# An antibody Fv against a PTS EIIA type-4 domain

The target was a PTS EIIA type-4 domain-containing protein from a Gemmatimonadaceae bacterium, possibly one domain of a larger chain.

Target sequence: MSSSEAEEGIAGIVCGHGTFAEGLISAVDQITGKGSILLGISNREFAGDQLEARLREELKRTGATALFTDLPAGSATIAARRILRDTQGIVLVTGTNLGLLLDFVFHSHEGVADAARQAAERGRACITVSEAL

Starting Fv: VH: QVQLVQSGAEVKKPGASVKVSCKASGYNFATSIMNWVRQATGQGLEWMGGMLPVIGLTGYAQKFQGRVTMTTNTAISTAYMELSSLRSEDTAVYYCVREVYFRVRRGSSSALDPWGQGTLVTVSS VL: QSVLTQPPSASGTPGQRVTISCSGSSSNIGKYAVSWYQQLPGTAPKLLIYSNSNRLSGVPDRFSGSKSGTSASLAIGGLQSEDEADYYCAARDGSKPLKTVFGGGTRLTVL

This is the structural model for those sequences.
């Protein structure tokens, strides 16, 4: 990649089971071209407290301020909540879906807490049930 | 073949509203950003706003905030732009245009293609 | 008052090379790729160049684009009479969601 091209940095880290993070980021990229502002981490490669250490390392390396996890509980979310206890300026979103991330990537230049709240609201609105007749 | 076909020319009086439609075909309407751009006679292109239909995300240029509303009906692949409180300065050709994304390793790359044929809106008393 | 700055006019004779500049800022060209549009009289704009330097299919190779820092350039080599048109640069701008900004346009005359 040419270093002369201006690029957005990583604004958020997505962490979840299996290929959850990779799959969502690939869809964000296909739809908007903005998948590169998200970094994906799968929890399947980490045991115990190793996931928290990796998340802390990547937050520091990237300067990202948003964490997105797949579920409101589980190893990714536990690790993220531990980070929130002693790290300023980080926001956590759990239960992440595609509509949520699509909104976030267009608001990533704003205050991260406001961007996360808006993204969560949009993500919830994207979840609907339609029944035949 | 991607096409954008806009509604016909309109003549309006100051203070009225206008709603221009743009029917899309040949691509996934719901997941592509639609932009609205206007051009007064002899003038340059002016971005008015855009919308990502699948999530209802809109962004409006500050100049039009409060006067413009962009909506879609995804069932018929149609975008709408409504401009209220019309003035003579709003006389222009109004274009809808699809935003396309090109993947780059560390960023986004987009362009506007295709453009609708344009809708002339004339505001006169 | 366009956000991106272009010269209002340019001219050349057939066979010459003409360059049209486009100047922006760190919130647009400095951060996002530039695209270029040709507008023939009485018609909608048409995409020529995307991703700074890539020609859309069907665009002659005498059209080329480049970007450096917060500035971009469109070059037209081997100028032909059919190249007489208005040319616009555009880029995304990070100051608002979904925002696109345009140059003021350059009217190219082939003498």

The site comprised the helical stretches around Asp29–Lys34, Gly99–Phe106 and Arg122–Cys126, with loops at Ala6–Glu8 and His107–His109. Binder residues are marked HC (heavy chain) or LC (light chain) and numbered sequentially along each chain, not by an antibody scheme; unmarked residues belong to the target.

All structures and binding effects here were model predictions, and experiments might show otherwise. Each candidate was made from, and compared with, the best design so far, called the parent.

## 1. HC Gly56, LC Gly30 and LC Leu98

Changing HC glycine 56 to phenylalanine, LC glycine 30 to tyrosine and LC leucine 98 to arginine was expected to weaken the complex greatly. No reliable pose emerged. In the parent, the HC Gly56 backbone hydrogen-bonded to Arg122, LC Leu98 lay against Phe106, and LC Gly30 had no steady partner. Crowding CDR-H2 or putting charge into a hydrophobic contact could each have been costly.

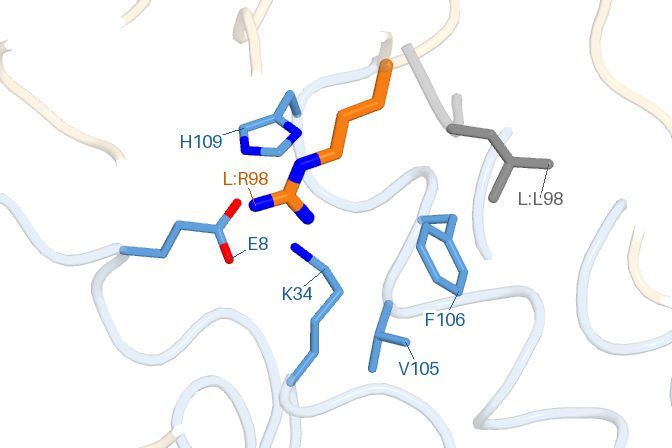
LC leucine 98 to arginine, overlaid on the parent's pose near Val105 and Phe106, with the old side chain gray, the new one orange and target residues blue. Dashes in these pictures mark polar contacts in a single prediction; the discussion ignores those that don't recur across predictions.

## 2. HC Gly56, Arg103 and Arg105

The substitutions HC glycine 56 to serine, HC arginine 103 to tryptophan and HC arginine 105 to glutamine sharply reduced predicted affinity, leaving the pose uncertain. HC Arg105 had only grazed Met1, but HC Arg103 had formed a salt bridge with Asp29, which tryptophan could not reproduce. That was a plausible cause, though not an isolated one.

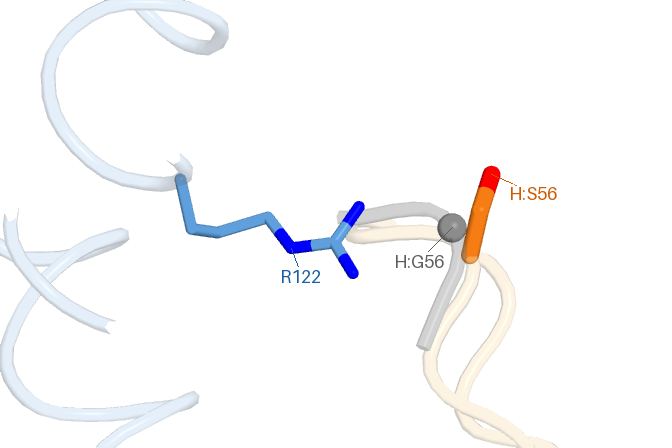
HC glycine 56 to serine, beside Arg122.

## 3. HC Thr31, Ile33, Gly56 and Tyr101

Given HC threonine 31 to tryptophan, isoleucine 33 to glutamate, glycine 56 to asparagine and tyrosine 101 to histidine, predicted binding dropped steeply, with no dependable pose. All four positions had touched the target: HC Thr31 at Ile31, HC Ile33 at Phe106, HC Gly56 at Arg122, and HC Tyr101 at Thr32 and Gly33. Glutamate seemed a poor partner for the face of Phe106, but the effects could not be separated.

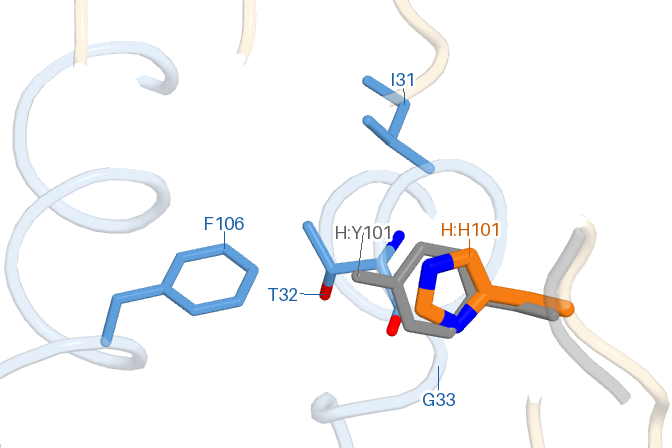
HC tyrosine 101 to histidine, overlaid on the parent's pose near Ile31, Thr32 and Gly33.

## 4. LC Gly94

With LC glycine 94 to lysine alone, the Fv was modelled to bind far more loosely and could not be placed with confidence. The glycine had only brushed His109, so the contacts did not explain the loss in this parent.

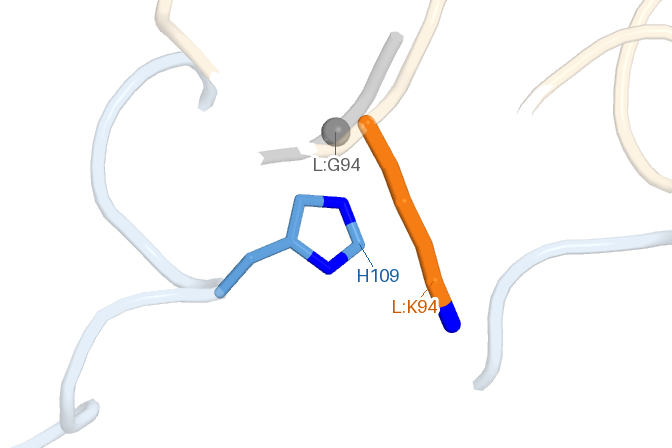
LC glycine 94 to lysine, beside His109.

## 5. LC Arg92

Changing LC arginine 92 to glutamate was favorable for predicted binding. The arginine in CDR-L3 had scarcely reached Phe106, whereas the glutamate formed a salt bridge with Lys34. Placing a negative charge near that lysine probably outweighed the accompanying loss of contact between HC Arg106 and Glu7. This candidate became the parent.

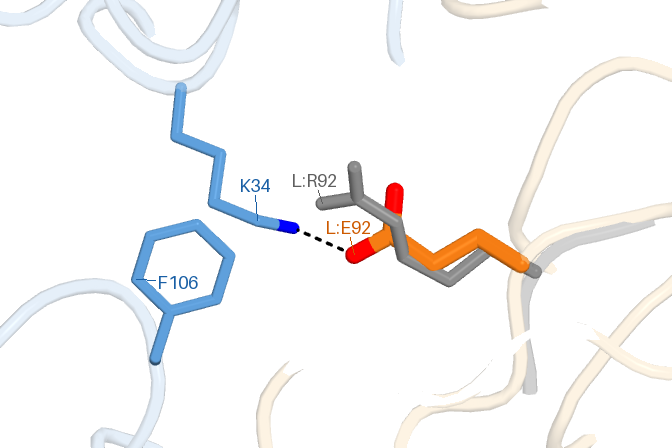
LC arginine 92 to glutamate, with Lys34 and Phe106.

## 6. HC Gly56 and Leu57, LC Ser51 and Gly94

Carrying HC glycine 56 to leucine, HC leucine 57 to phenylalanine, LC serine 51 to arginine and LC glycine 94 to asparagine, the Fv was predicted to be a much weaker binder. Its pose was unresolved. The two LC positions had made little or no contact, while HC Gly56 had bonded to Arg122 and HC Leu57 had rested on Phe106 and Arg122. Enlarging both may have crowded CDR-H2.

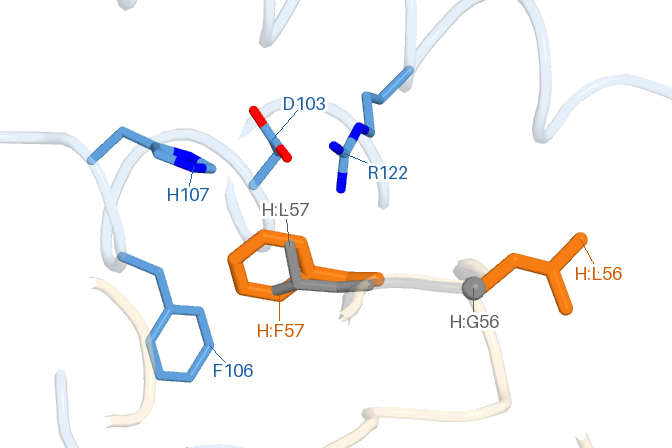
HC leucine 57 to phenylalanine and glycine 56 to leucine, near Phe106 and Arg122.

## 7. HC Ile33 and Ser108, LC Tyr32 and Leu98

Changing HC isoleucine 33 and serine 108 to proline, LC tyrosine 32 to leucine and LC leucine 98 to isoleucine was expected to weaken the complex severely. No credible pose was found. In the parent, HC Ser108 hydrogen-bonded to the Gly33 backbone and LC Tyr32 to Glu8, while HC Ile33 and LC Leu98 touched Phe106. The changes removed two hydroxyl groups, and the prolines may also have distorted the loops.

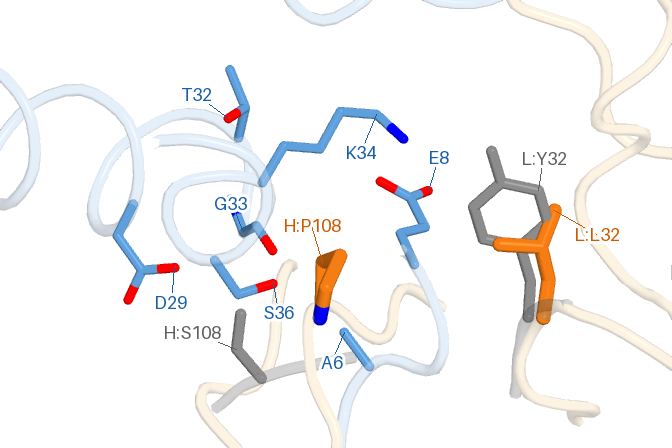
HC serine 108 to proline and LC tyrosine 32 to leucine, overlaid on the parent's pose near Gly33 and Glu8.

## 8. HC Tyr101 and Gly107, LC Lys31 and Gly94

The substitutions HC tyrosine 101 to histidine, HC glycine 107 to arginine, LC lysine 31 to isoleucine and LC glycine 94 to lysine enhanced predicted affinity. HC His101 kept the tyrosine's packing and its hydrogen bond to the Thr32 backbone, and added one to the Ile31 backbone. HC Arg107 formed a salt bridge with Glu7 where glycine had made no steady contact. LC Ile31 settled against Ala6 and Glu7, and LC Lys94 against His109, replacing glancing contacts. HC Ser108 gained a bond to Asp29, although HC Gly56 lost its bond to Arg122.

No single change could be credited. LC Lys94 had fared badly alone in candidate 4, so its effect apparently depended on its surroundings. All four changes passed into the new parent.

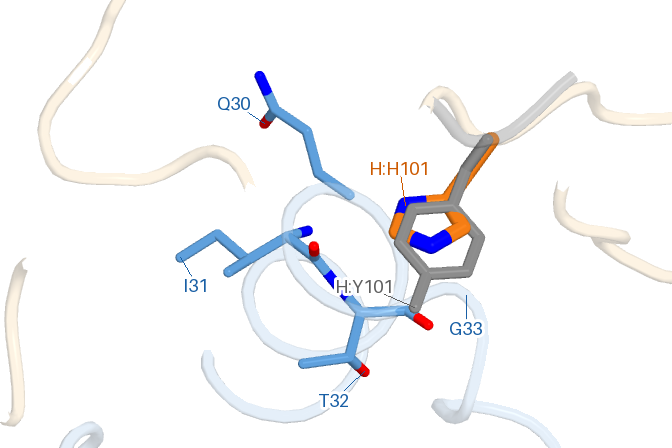
HC tyrosine 101 to histidine, with Ile31, Thr32 and Gly33.

## 9. HC Arg103, LC Pro97 and Thr100

Given HC arginine 103 to lysine, LC proline 97 to alanine and LC threonine 100 to histidine, predicted binding rose. HC Lys103 preserved the salt bridge with Asp29. LC Ala97 touched Phe106 as well as the proline's partner, His107, perhaps because the smaller residue let the loop settle closer. LC position 100 remained without a steady partner, and the HC Gly56 bond to Arg122 returned. The three changes were carried forward together.

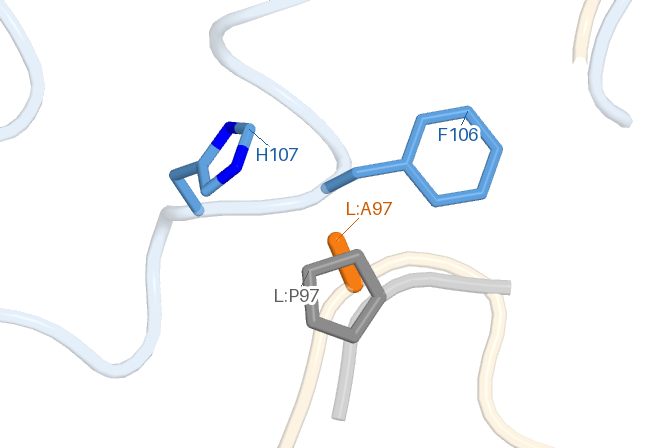
LC proline 97 to alanine, against Phe106 and His107.

## 10. HC Gly56 and Ser109, LC Glu92 and His100

With HC glycine 56 to alanine, HC serine 109 to threonine, LC glutamate 92 to serine and LC histidine 100 back to threonine, the Fv was modelled to bind more loosely. The Lys34 salt bridge disappeared, HC Ala56 merely skimmed Arg122, and LC Ala97 left His107. HC position 109 and LC position 100 had no steady contacts before or after, so the lost polar pairings were the likelier cause.

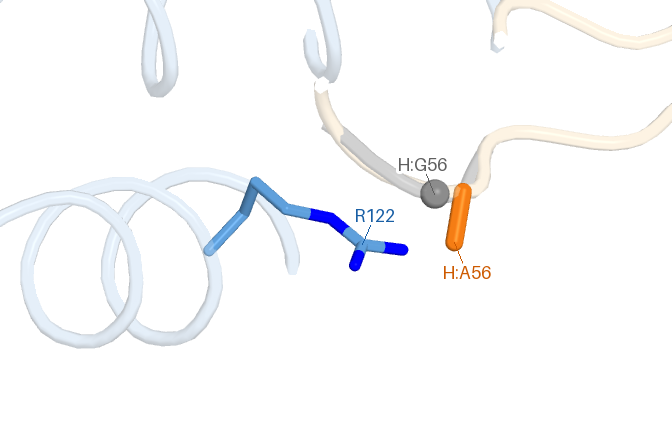
HC glycine 56 to alanine, beside Arg122.

## 11. HC Gly56 and Leu57, LC Ala97

Changing HC glycine 56 to alanine, HC leucine 57 to phenylalanine and LC alanine 97 to tyrosine was unfavorable for predicted binding. LC Tyr97 hydrogen-bonded to Glu8 and lay against Lys34, Phe106 and His109, displacing or accompanying the loss of LC Lys94 from His109. HC Phe57 kept Phe106 but exchanged Arg122 for His107, and HC Ala56 also lost Arg122. The new aromatic contacts apparently did not repay these losses.

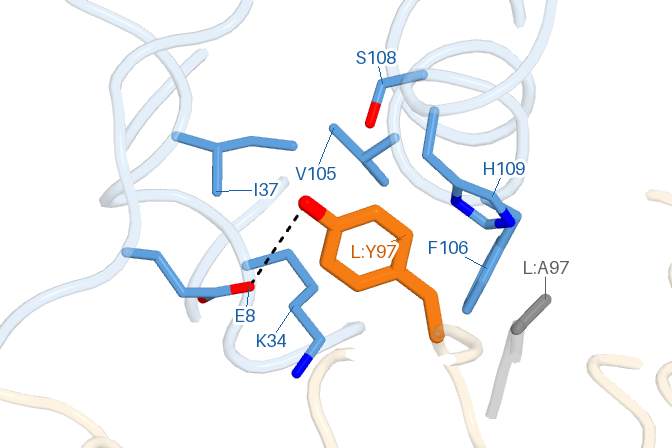
LC alanine 97 to tyrosine, with the parent overlaid on the new pose, near Glu8, Lys34, Phe106 and His109.

## 12. HC Ile55 and Ser108, LC Tyr32

Carrying HC isoleucine 55 to glutamine, HC serine 108 to arginine and LC tyrosine 32 to glutamate, the Fv was predicted to be a far weaker binder, and its pose shifted. HC Gln55 gained a bond to the Gly99 backbone and stayed on Leu102 and Cys126, but gave up packing on Asp103 and Arg122. HC Arg108 lost the serine's bond to Asp29 and brought positive charge close to Lys34. LC Glu32 lost the tyrosine's bonds to Glu8 and Lys34, possibly repelled by the former. HC Ile33 also left Phe106.

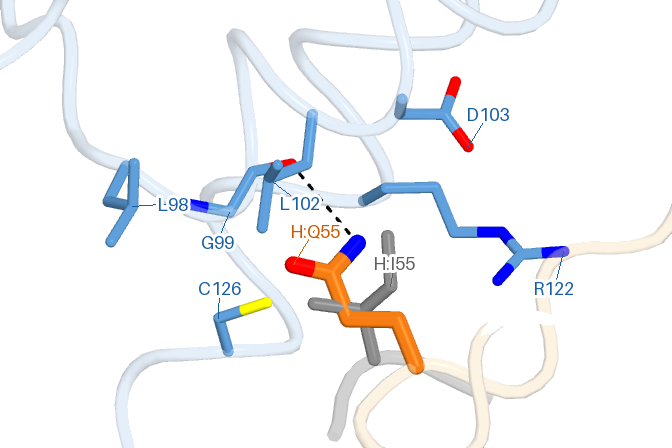
HC isoleucine 55 to glutamine, among Gly99, Leu102, Arg122 and Cys126.

## 13. HC Gly56 and Arg107, LC Gly30

Changing HC glycine 56 to serine, HC arginine 107 to threonine and LC glycine 30 to threonine was expected to weaken the complex greatly. HC Ser56 kept the backbone bond to Arg122, and LC Thr30 lost only a faint contact with Ala6. The short, neutral HC Thr107, however, lost both the packing and the salt bridge with Glu7, making it the leading suspect. HC Ser108 also switched its bond from Asp29 to the Gly33 backbone.

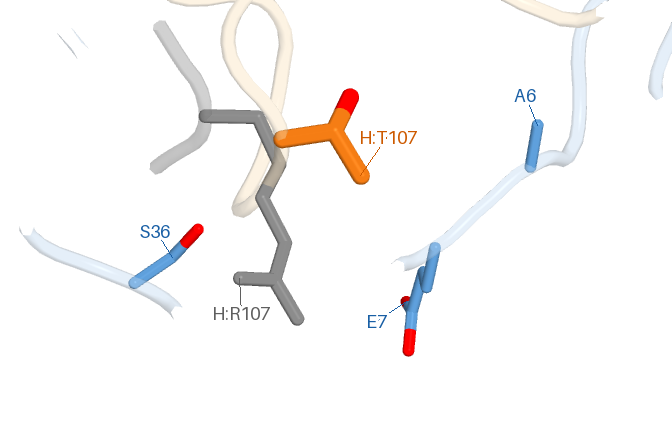
HC arginine 107 to threonine, near Glu7.

## 14. HC Ser109

The HC serine 109 to isoleucine substitution reduced predicted affinity. Neither residue touched the target steadily, so the effect was presumably indirect, perhaps through the shape of CDR-H3. HC Gly56 lost its bond to Arg122, LC Lys94 left His109, and contact with Asp103 passed from HC Ile55 to HC Leu57.

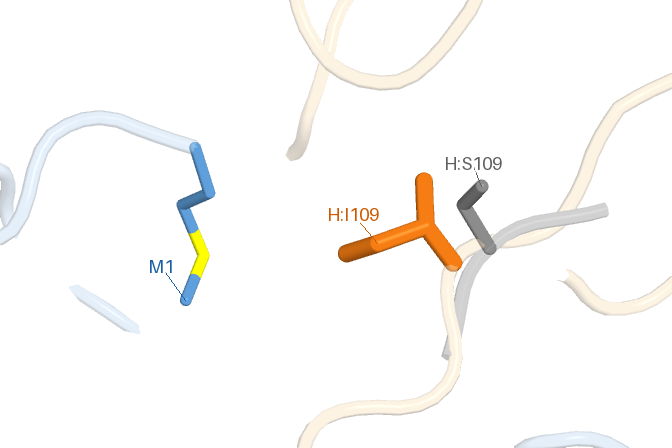
HC serine 109 to isoleucine, with Met1.

## What the predictions favored

Candidate 9 was the best overall, with a confidently modelled interface and much better predicted binding than the start. It carried HC His101, Lys103 and Arg107, and LC Ile31, Glu92, Lys94, Ala97 and His100.

Final Fv: VH: QVQLVQSGAEVKKPGASVKVSCKASGYNFATSIMNWVRQATGQGLEWMGGMLPVIGLTGYAQKFQGRVTMTTNTAISTAYMELSSLRSEDTAVYYCVREVHFKVRRRSSSALDPWGQGTLVTVSS VL: QSVLTQPPSASGTPGQRVTISCSGSSSNIGIYAVSWYQQLPGTAPKLLIYSNSNRLSGVPDRFSGSKSGTSASLAIGGLQSEDEADYYCAAEDKSKALKHVFGGGTRLTVL

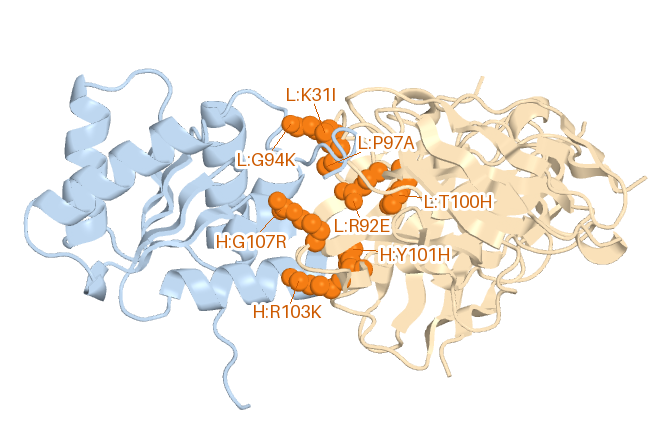
The final complex, with the target pale blue, the binder pale orange and side chains that differ from the start as orange spheres.

The predictions favored complementary charges: LC Glu92 against Lys34, the only gain traced to a single change, and positive side chains at HC 103 and HC 107 against Asp29 and Glu7. Hydrogen bonds came from HC His101 to the Ile31–Thr32 backbone, HC Ser108 to Asp29, and LC Tyr32 to Glu8 and Lys34. Aliphatic side chains suited the hydrophobic surface, with HC Ile33, HC Leu57, LC Ala97 and LC Leu98 around Phe106, and HC Ile55 on Leu102 and Cys126.

The predictions disfavored candidates that broke salt bridges, brought like charges together or put charged residues against Phe106, though these changes always came with others. Every candidate that replaced HC Gly56 also fared worse, so glycine remained the safer choice, although that position was never changed alone. Added bulk at HC 109 was predicted to weaken binding even without steady contact with the target.